Interviewer: A tyrosine sits on a loop beside a helix rich in both charged and greasy side chains. This is our site on the DUF4329 domain-containing protein from Prosthecobacter dejongeii.

The target sequence is MVGNDPVNRVDYLGLATEYDSSDEAARVALTLAKELTRQSDDKSKARQNPIVSRQKDKFPRGKLGNEYGGLICAKKSCEVKYIFTGPISGDTGVVNPDKAPCPEGWFKTGEYHTHPGGGQPPQPDLTRSNVPNKDGSKQKNYVGDGREGGGDDYVYGPGEPGPGGVPSYIINSFR

The starting 64-residue minibinder is MRSLSEALRRHPDAKGAREIRAAAREEGLPDTPAVQQRLFRRILREKMQAGDMAAIHEFLKPFV

Co-folded model of the target and the binder:
């Protein structure tokens, strides 16, 4: 009669369904992670302040929440399948997706996470994306806007190096 | 118009779309994008709290 243990629920969210692409897995993963960011805002001490609660334009729901994230994983087979791990929370509002590792037989292809305040991936996110996956492929990473009614999500990763081997990055709006 | 409203129009018979409309009818709420978004998030929160993975994936299908 075991099945809805809170630890198992979080750990199992992305493992129950195999997706045909990284993007499909990421769409589901970000939808869940954004909701968790908004729930963490609801519980935050700052949100309990009536002055903050009244200023919905300045403090939209989600903005005072935590980052949530995890990994996108692939299994090599005749048809490549994808899952996601997590979402897990960060200790101080910053998540480390590698703390939700891919299960045995699955290999990391990228990570996803939310920014409670939204925006394009900042330089630390870009720099971390420049580490090759175990099979030598480039990471395909995703960042979501945690704000209710917020802006775009983004897909990003390393591009072709510039002159002198200078790192470059590709950042695109993600659906 | 938001992609949620478009998904609801494109996939009116999908389980997630029917759940949102049923919730709106039960509560006497108008079929506006703001109400659709509010109900979407509430239903999703409830399924996440229950830990019902199959229900979450079925609910999200037309929207992702």
């Amino acid at each position: 009669m075991v099945g809805n243990d809170p630890v198992n629920r979080v750990d199992y969210l992305g493992l129950a369904t195999e997706y045909d692409s990284s993007d499909e897995a990421a769409r589901v993963a970000l939808t869940l992670a954004k909701e968790l960011t908004r729930q963490s805002d609801d519980k935050s001490k700052a949100r309990q302040n009536p002055i903050v609660s009244r200023q919905k334009d300045k403090f939209p729901r989600g903005k005072l929440g935590n980052e949530y994230g995890g990994l996108i994983c692939a299994k090599k087979s005749c048809e490549v399948k994808y899952i996601f791990t997590g979402p897990i929370s960060g200790d101080t509002g910053v998540v480390n997706p590698d703390k939700a590792p891919c299960p045995e037989g699955w290999f990391k292809t990228g990570e996803y996470h939310t920014h409670p305040g939204g925006g394009q991936p900042p330089q630390p996110d870009l720099t971390r994306s420049n580490v090759p996956n175990k099979d030598g492929s480039k990471q395909k990473n995703y960042v979501g806007d945690g704000r209710e009614g917020g802006g775009d999500d983004y897909v990003y990763g390393p591009g072709e190096p510039g002159p002198g081997g200078v790192p470059s990055y590709i950042i695109n709006s993600f659906r | 118009m938001r992609s949620l409203s478009e998904a609801l129009r494109r996939h009116p018979d999908a389980k997630g779309a029917r759940e949102i409309r049923a919730a709106a009818r039960e509560e006497g709420l108008p079929d506006t994008p703001a109400v659709q978004q509010r109900l979407f998030r509430r239903i999703l929160r409830e399924k996440m709290q229950a830990g019902d993975m199959a229900a979450i994936h079925e609910f999200l299908k037309p929207f992702v």

How do they meet?

Designer: The binder's third and fourth helices and tail lie against the target helix spanning Arg27 to Gln39 and the loop carrying that tyrosine, Tyr19. All structures and outcomes here are computed, not measured. Every change is to the binder, and each mutant is compared with the parent sequence, the best design so far.

Interviewer: Take F40T, L44Y and M48V, in the third helix.

Designer: Phe40 grazes target Thr31, Leu44 brushes Thr31, Leu32 and Glu35, and Met48 rests on Leu32, Glu35 and Leu36. Predicted affinity falls sharply, with no reliable pose. Reshaping this hydrophobic face probably spoils its fit.

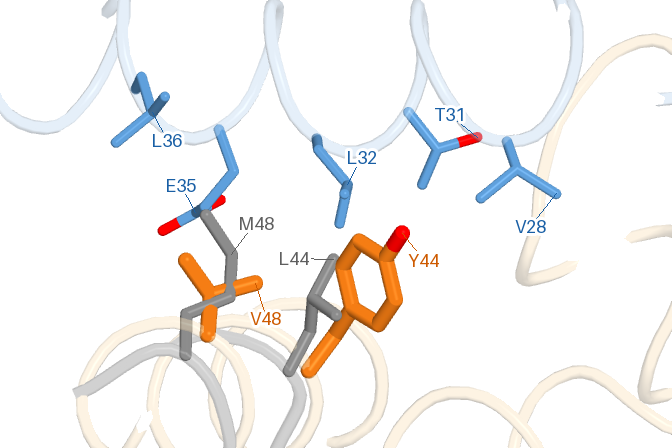
L44Y and M48V overlaid on the parent pose near target Leu32 and Leu36, with old side chains gray, new ones orange and target residues blue. Dashes in these pictures mark polar contacts in a single prediction; the text follows the consensus of the predictions, so the two can differ.

Interviewer: What about H57F?

Designer: His57, in the fourth helix, packs against and hydrogen-bonds to target Thr17 and Tyr19. There is a steep fall in predicted affinity, and no clear placement. Phenylalanine keeps a ring but cannot make those bonds, suggesting that histidine's particular polar geometry matters.

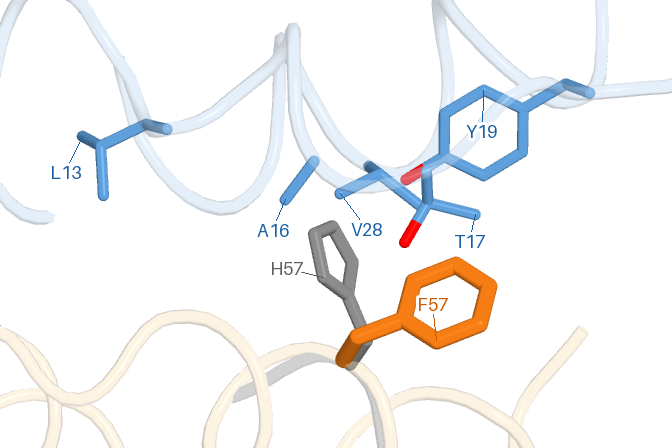
H57F overlaid on the parent pose near target Thr17 and Tyr19.

Interviewer: And R45Y, M53I and V64N?

Designer: Arg45 forms salt bridges with target Glu35 and Asp42, Met53 touches Leu13 and Ala16, and the terminal Val64 covers Arg27 and Val28. Predicted affinity falls far, leaving the pose uncertain. Losing the salt bridges may contribute.

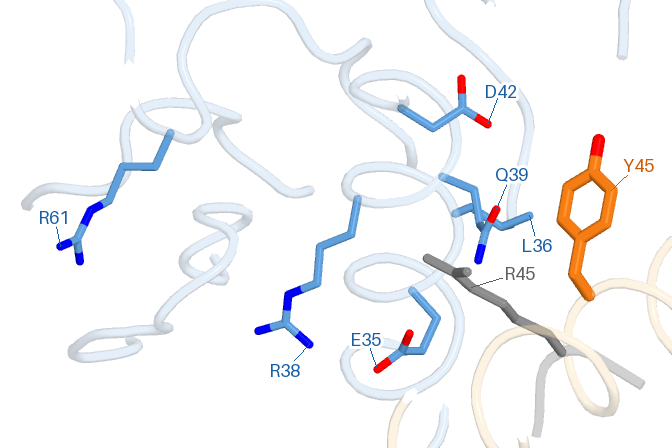
R45Y near target Glu35 and Asp42.

Interviewer: How about R45K, L60F and V64I?

Designer: Arg45 pairs with those target acids, Leu60 leans on Thr31, and Val64 on Arg27 and Val28. The result is a large fall in predicted affinity, without dependable docking. Keeping charge and hydrophobicity is not enough here, perhaps because the shapes differ.

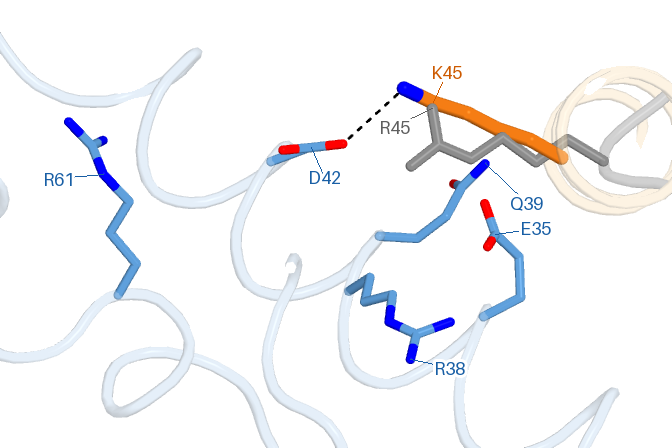
R45K near target Glu35 and Asp42.

Interviewer: What do R41N, Q49K and I56E do?

Designer: Arg41 pairs with target Glu148 but lies near the like-charged Arg38. Gln49 has no lasting contact, and Ile56 skims Leu13 and Leu32. Predicted affinity holds about level, so the parent sequence stays. In a different pose, Asn41 hydrogen-bonds to the target's Glu18 backbone, Glu56 forms a salt bridge with Arg27, and Lys49 remains free. The new polar contacts may simply offset those lost.

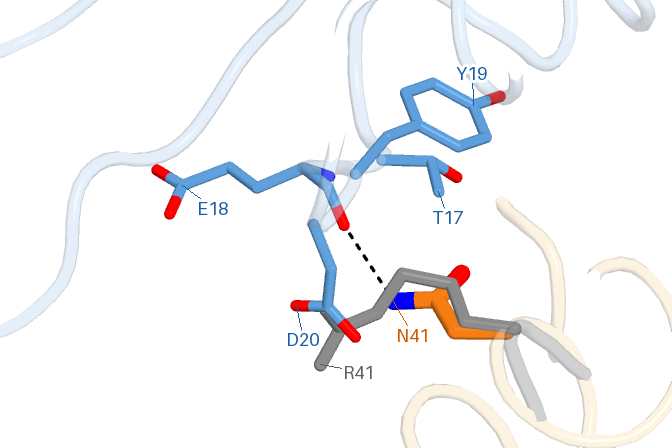
R41N near target Glu18 and Tyr19, with the old binder overlaid on the new pose.

Interviewer: Consider R45S, H57W and V64A.

Designer: Arg45 engages target Glu35 and Asp42, His57 holds Thr17 and Tyr19, and Val64 meets Arg27 and Val28. Predicted affinity falls heavily, and no trustworthy pose emerges. Serine and alanine have less reach, while tryptophan probably cannot reproduce histidine's fit.

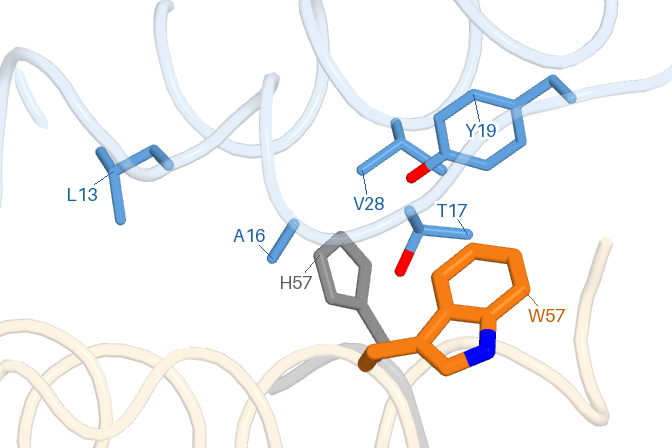
H57W overlaid on the parent pose near target Thr17 and Tyr19.

Interviewer: What of Q49D, L60Q and V64H?

Designer: Gln49 is unengaged, while Leu60 and Val64 cover target Thr31, Arg27 and Val28. Down goes predicted affinity, by a wide margin, with the placement unresolved. Polar replacements may weaken this hydrophobic patch.

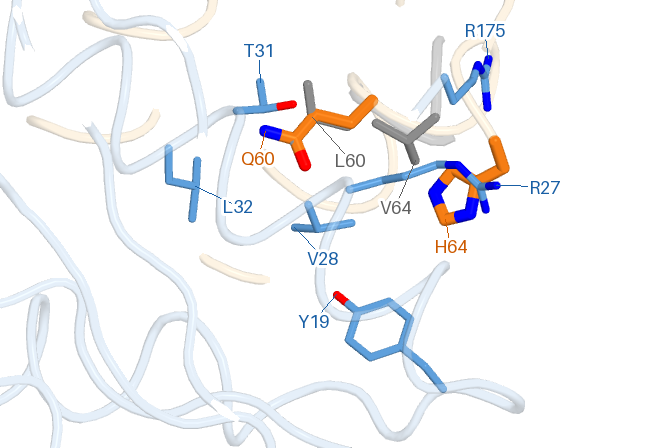
L60Q and V64H overlaid on the parent pose near target Arg27, Val28 and Thr31.

Interviewer: And R45E, L60M and V64Y?

Designer: Arg45 bridges to target Glu35 and Asp42, Leu60 touches Thr31, and Val64 sits on Arg27 and Val28. Predicted affinity falls steeply, with no convincing complex. Glutamate would face acids that repel it, though the other changes may share the blame.

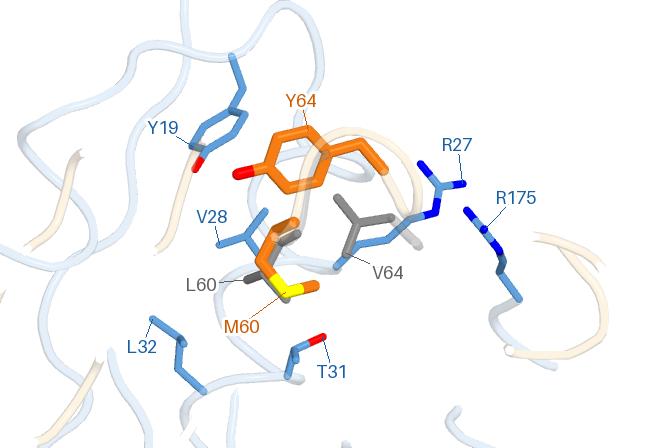
V64Y and L60M overlaid on the parent pose near target Arg27, Val28 and Thr31.

Interviewer: How do A50G, F63Y and V64K fare?

Designer: Ala50 and Phe63 have no persistent target partners, while Val64 lies on Arg27 and Val28. Predicted affinity falls, plainly but not drastically. Gly50 grazes target Arg9, Tyr63 brushes Arg27, and Lys64 packs against Tyr19 and Glu24. These contacts may not replace valine's, and glycine could loosen the helix.

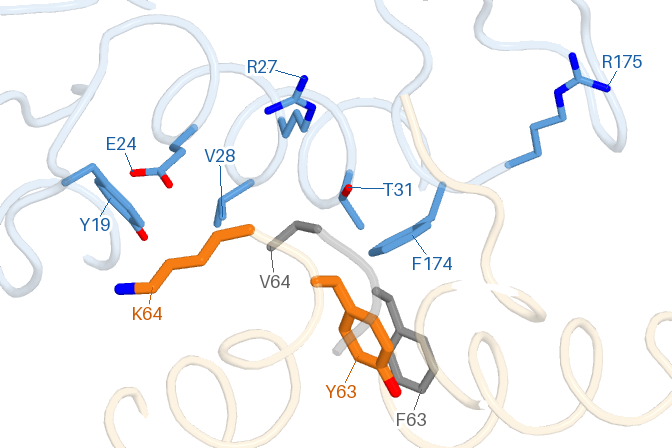
V64K and F63Y near target Tyr19, Glu24 and Arg27.

Interviewer: Take Q49A, L60F and V64A.

Designer: Gln49 is free, Leu60 meets target Thr31, and Val64 meets Arg27 and Val28. A large fall in predicted affinity follows, with no settled pose. Enlarging one side chain while shrinking its neighbour may leave an uneven surface.

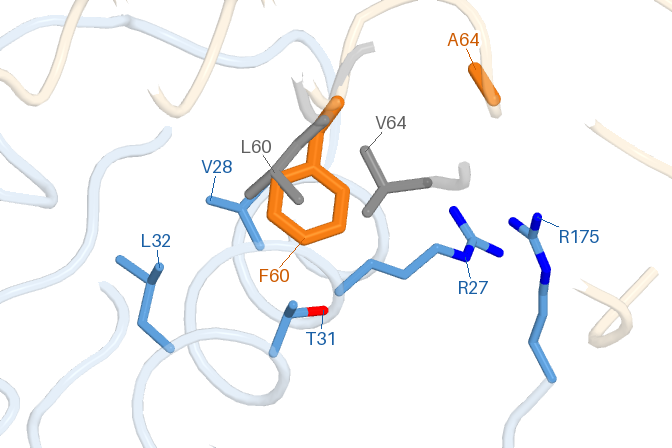
L60F and V64A overlaid on the parent pose near target Val28 and Thr31.

Interviewer: And L60F alone?

Designer: Leu60 rests on target Thr31. Predicted affinity falls sharply, and the docking is unreliable. This change alone could therefore account for the earlier mutants containing it. The spot seems to suit leucine's branched shape better than a rigid ring.

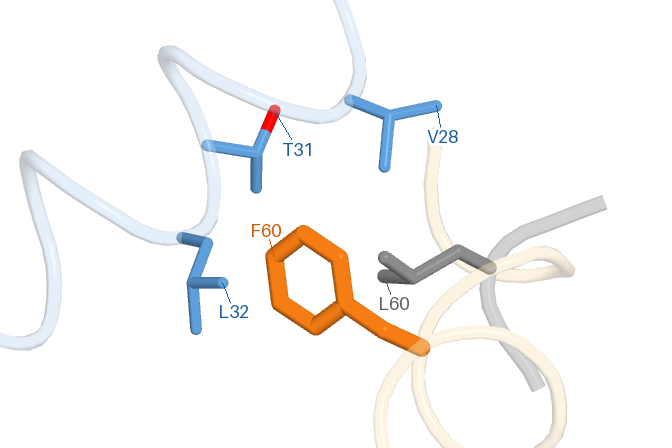
L60F near target Val28, Thr31 and Leu32.

Interviewer: What does F63I do?

Designer: Phe63, in the tail, makes no sustained contact with the target. Predicted affinity rises, and this becomes the parent sequence. Ile63 makes none either, but the pose shifts and binder Met53 leaves target Ala16. The contacts do not explain the gain.

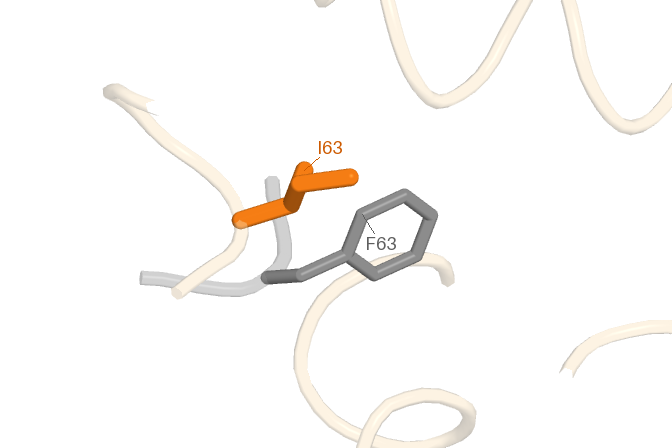
F63I, with no target residue close enough to draw.

Interviewer: How about M48N, M53L and L60M?

Designer: Met48 covers target Leu32, Glu35 and Leu36. Met53 now touches Tyr12 and Phe84, and Leu60 touches Thr31 and Leu32. Predicted affinity falls a long way, with no credible pose. One possible cause is that short, polar asparagine covers the leucines poorly.

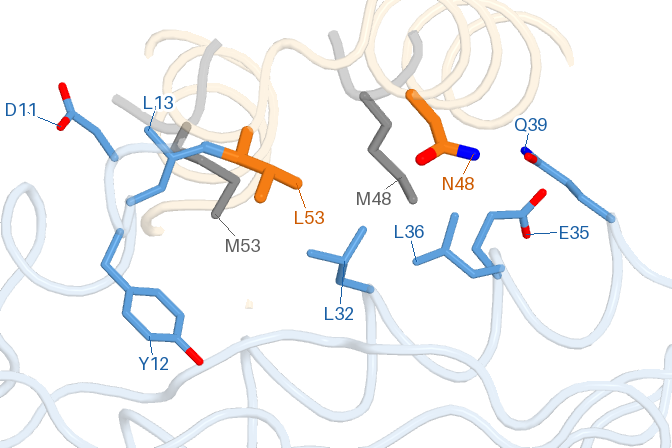
M48N and M53L near target Tyr12, Leu32 and Leu36.

Interviewer: And A7S, M48W and Q49N?

Designer: Ala7, in the first helix, and Gln49 lack stable target contacts, while Met48 lies on Leu32, Glu35 and Leu36. There is a clear rise in predicted affinity, and all three changes join the parent sequence. The pose shifts, with Trp48 spanning target Arg9, Leu32, Leu36 and Pro87, and binder Leu44 settling onto Leu32. Asn49 just reaches target Asn4, and Ser7 stays free. Tryptophan's broad ring plausibly covers more hydrophobic surface, although no mutant tests it alone.

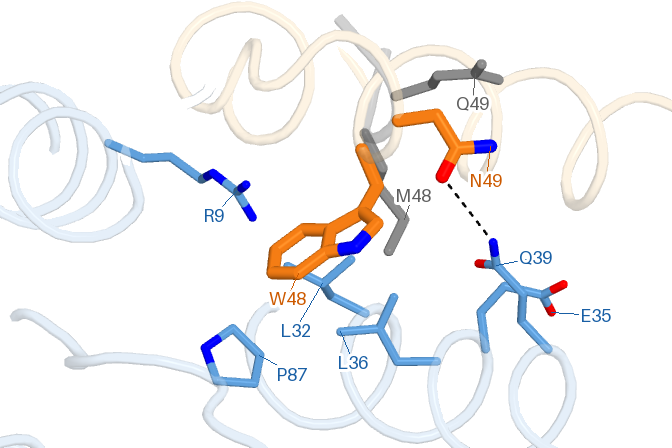
M48W and Q49N near target Arg9, Leu32, Leu36 and Pro87.

Interviewer: What about H57Q, L60F and K61E?

Designer: His57 packs against target Thr17, Tyr19 and Phe84, hydrogen-bonding to Tyr19. Leu60 covers Val28 and Thr31, while Lys61 lies on Tyr19 and bonds to the Glu18 backbone. Predicted affinity falls severely, and the pose is indeterminate. L60F may suffice, but glutamine also lacks histidine's ring, and glutamate cannot donate lysine's hydrogen bond.

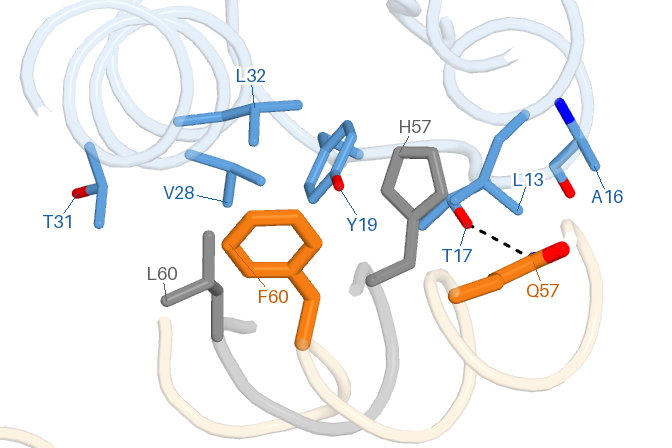
H57Q and L60F near target Tyr19, Val28 and Thr31.

Interviewer: And V64I by itself?

Designer: Val64 sits against target Arg27 and Val28. Predicted affinity is essentially unchanged, so the parent sequence keeps valine. In a shifted pose, Ile64 retains both contacts and adds Thr31 and Phe174. The extra carbon seems tolerated, but touching more residues brings no evident benefit.

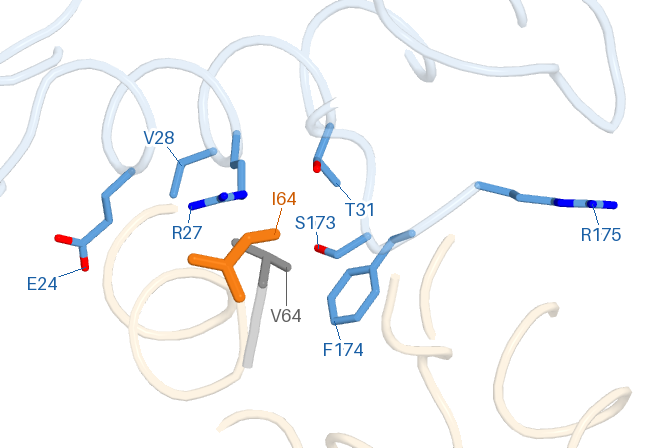
V64I near target Arg27, Val28, Thr31 and Phe174.

Interviewer: What happens with R45E, D52I and I56M?

Designer: Arg45 pairs with target Glu35 and touches Gln39, Asp52 has no regular partner, and Ile56 packs against Leu32. Predicted affinity falls sharply, without a well-defined complex. Repulsion from Glu35 is a reasonable suspect, though altered packing at Leu32 could also matter.

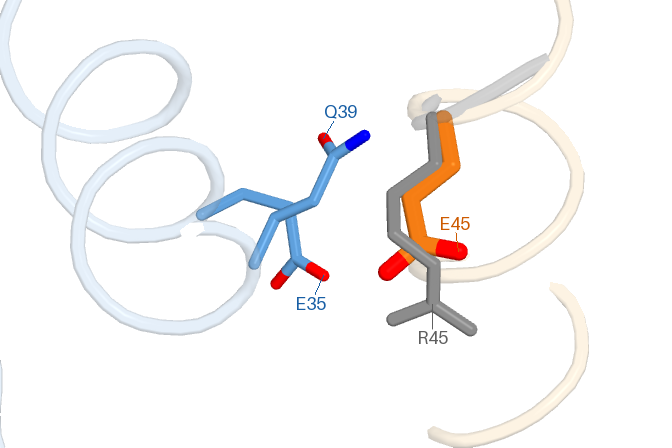
R45E overlaid on the parent pose near target Glu35 and Gln39.

Interviewer: Which design comes out best?

Designer: The one carrying A7S, M48W, Q49N and F63I. Its predicted affinity is far above the start's, and its interface is modelled with confidence.

Its sequence is MRSLSESLRRHPDAKGAREIRAAAREEGLPDTPAVQQRLFRRILREKWNAGDMAAIHEFLKPIV

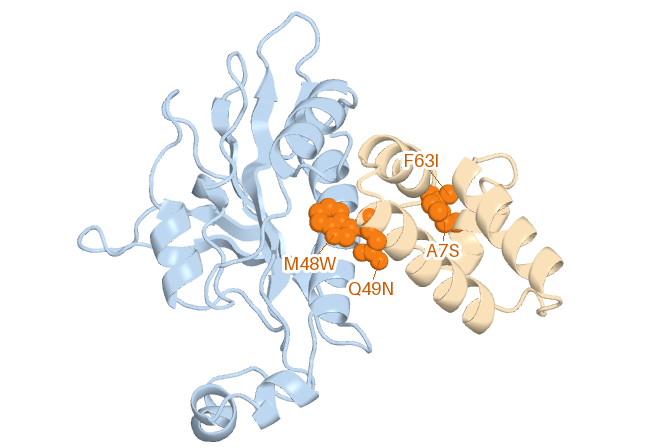
The final complex, with the target pale blue, the binder pale orange and side chains that differ from the start as orange spheres.

Interviewer: So what does this target want from a binder?

Designer: The predictions favor hydrophobic cover for the target's Val28, Thr31, Leu32 and Leu36. The binder supplies it with a broad ring at Trp48, supported by Phe40, Leu44, Met53 and Ile56, then leucine at 60 and valine or isoleucine at 64. Isoleucine is preferred to phenylalanine at 63, for unclear reasons.

Against the target's Tyr19 loop, they favor the hydrogen-bonding ring of His57, with Lys61 alongside. Binder Arg41 and Arg45 offer positive charge to target Glu35, and Arg41 also reaches Glu148. Every mutant replacing Arg45 loses predicted affinity, though each carries other changes too.

The clearest things to avoid are phenylalanine at binder positions 57 and 60. With less certainty, the predictions also disfavor an acid at 45, small side chains at 48, and polar ones at 60 or 64.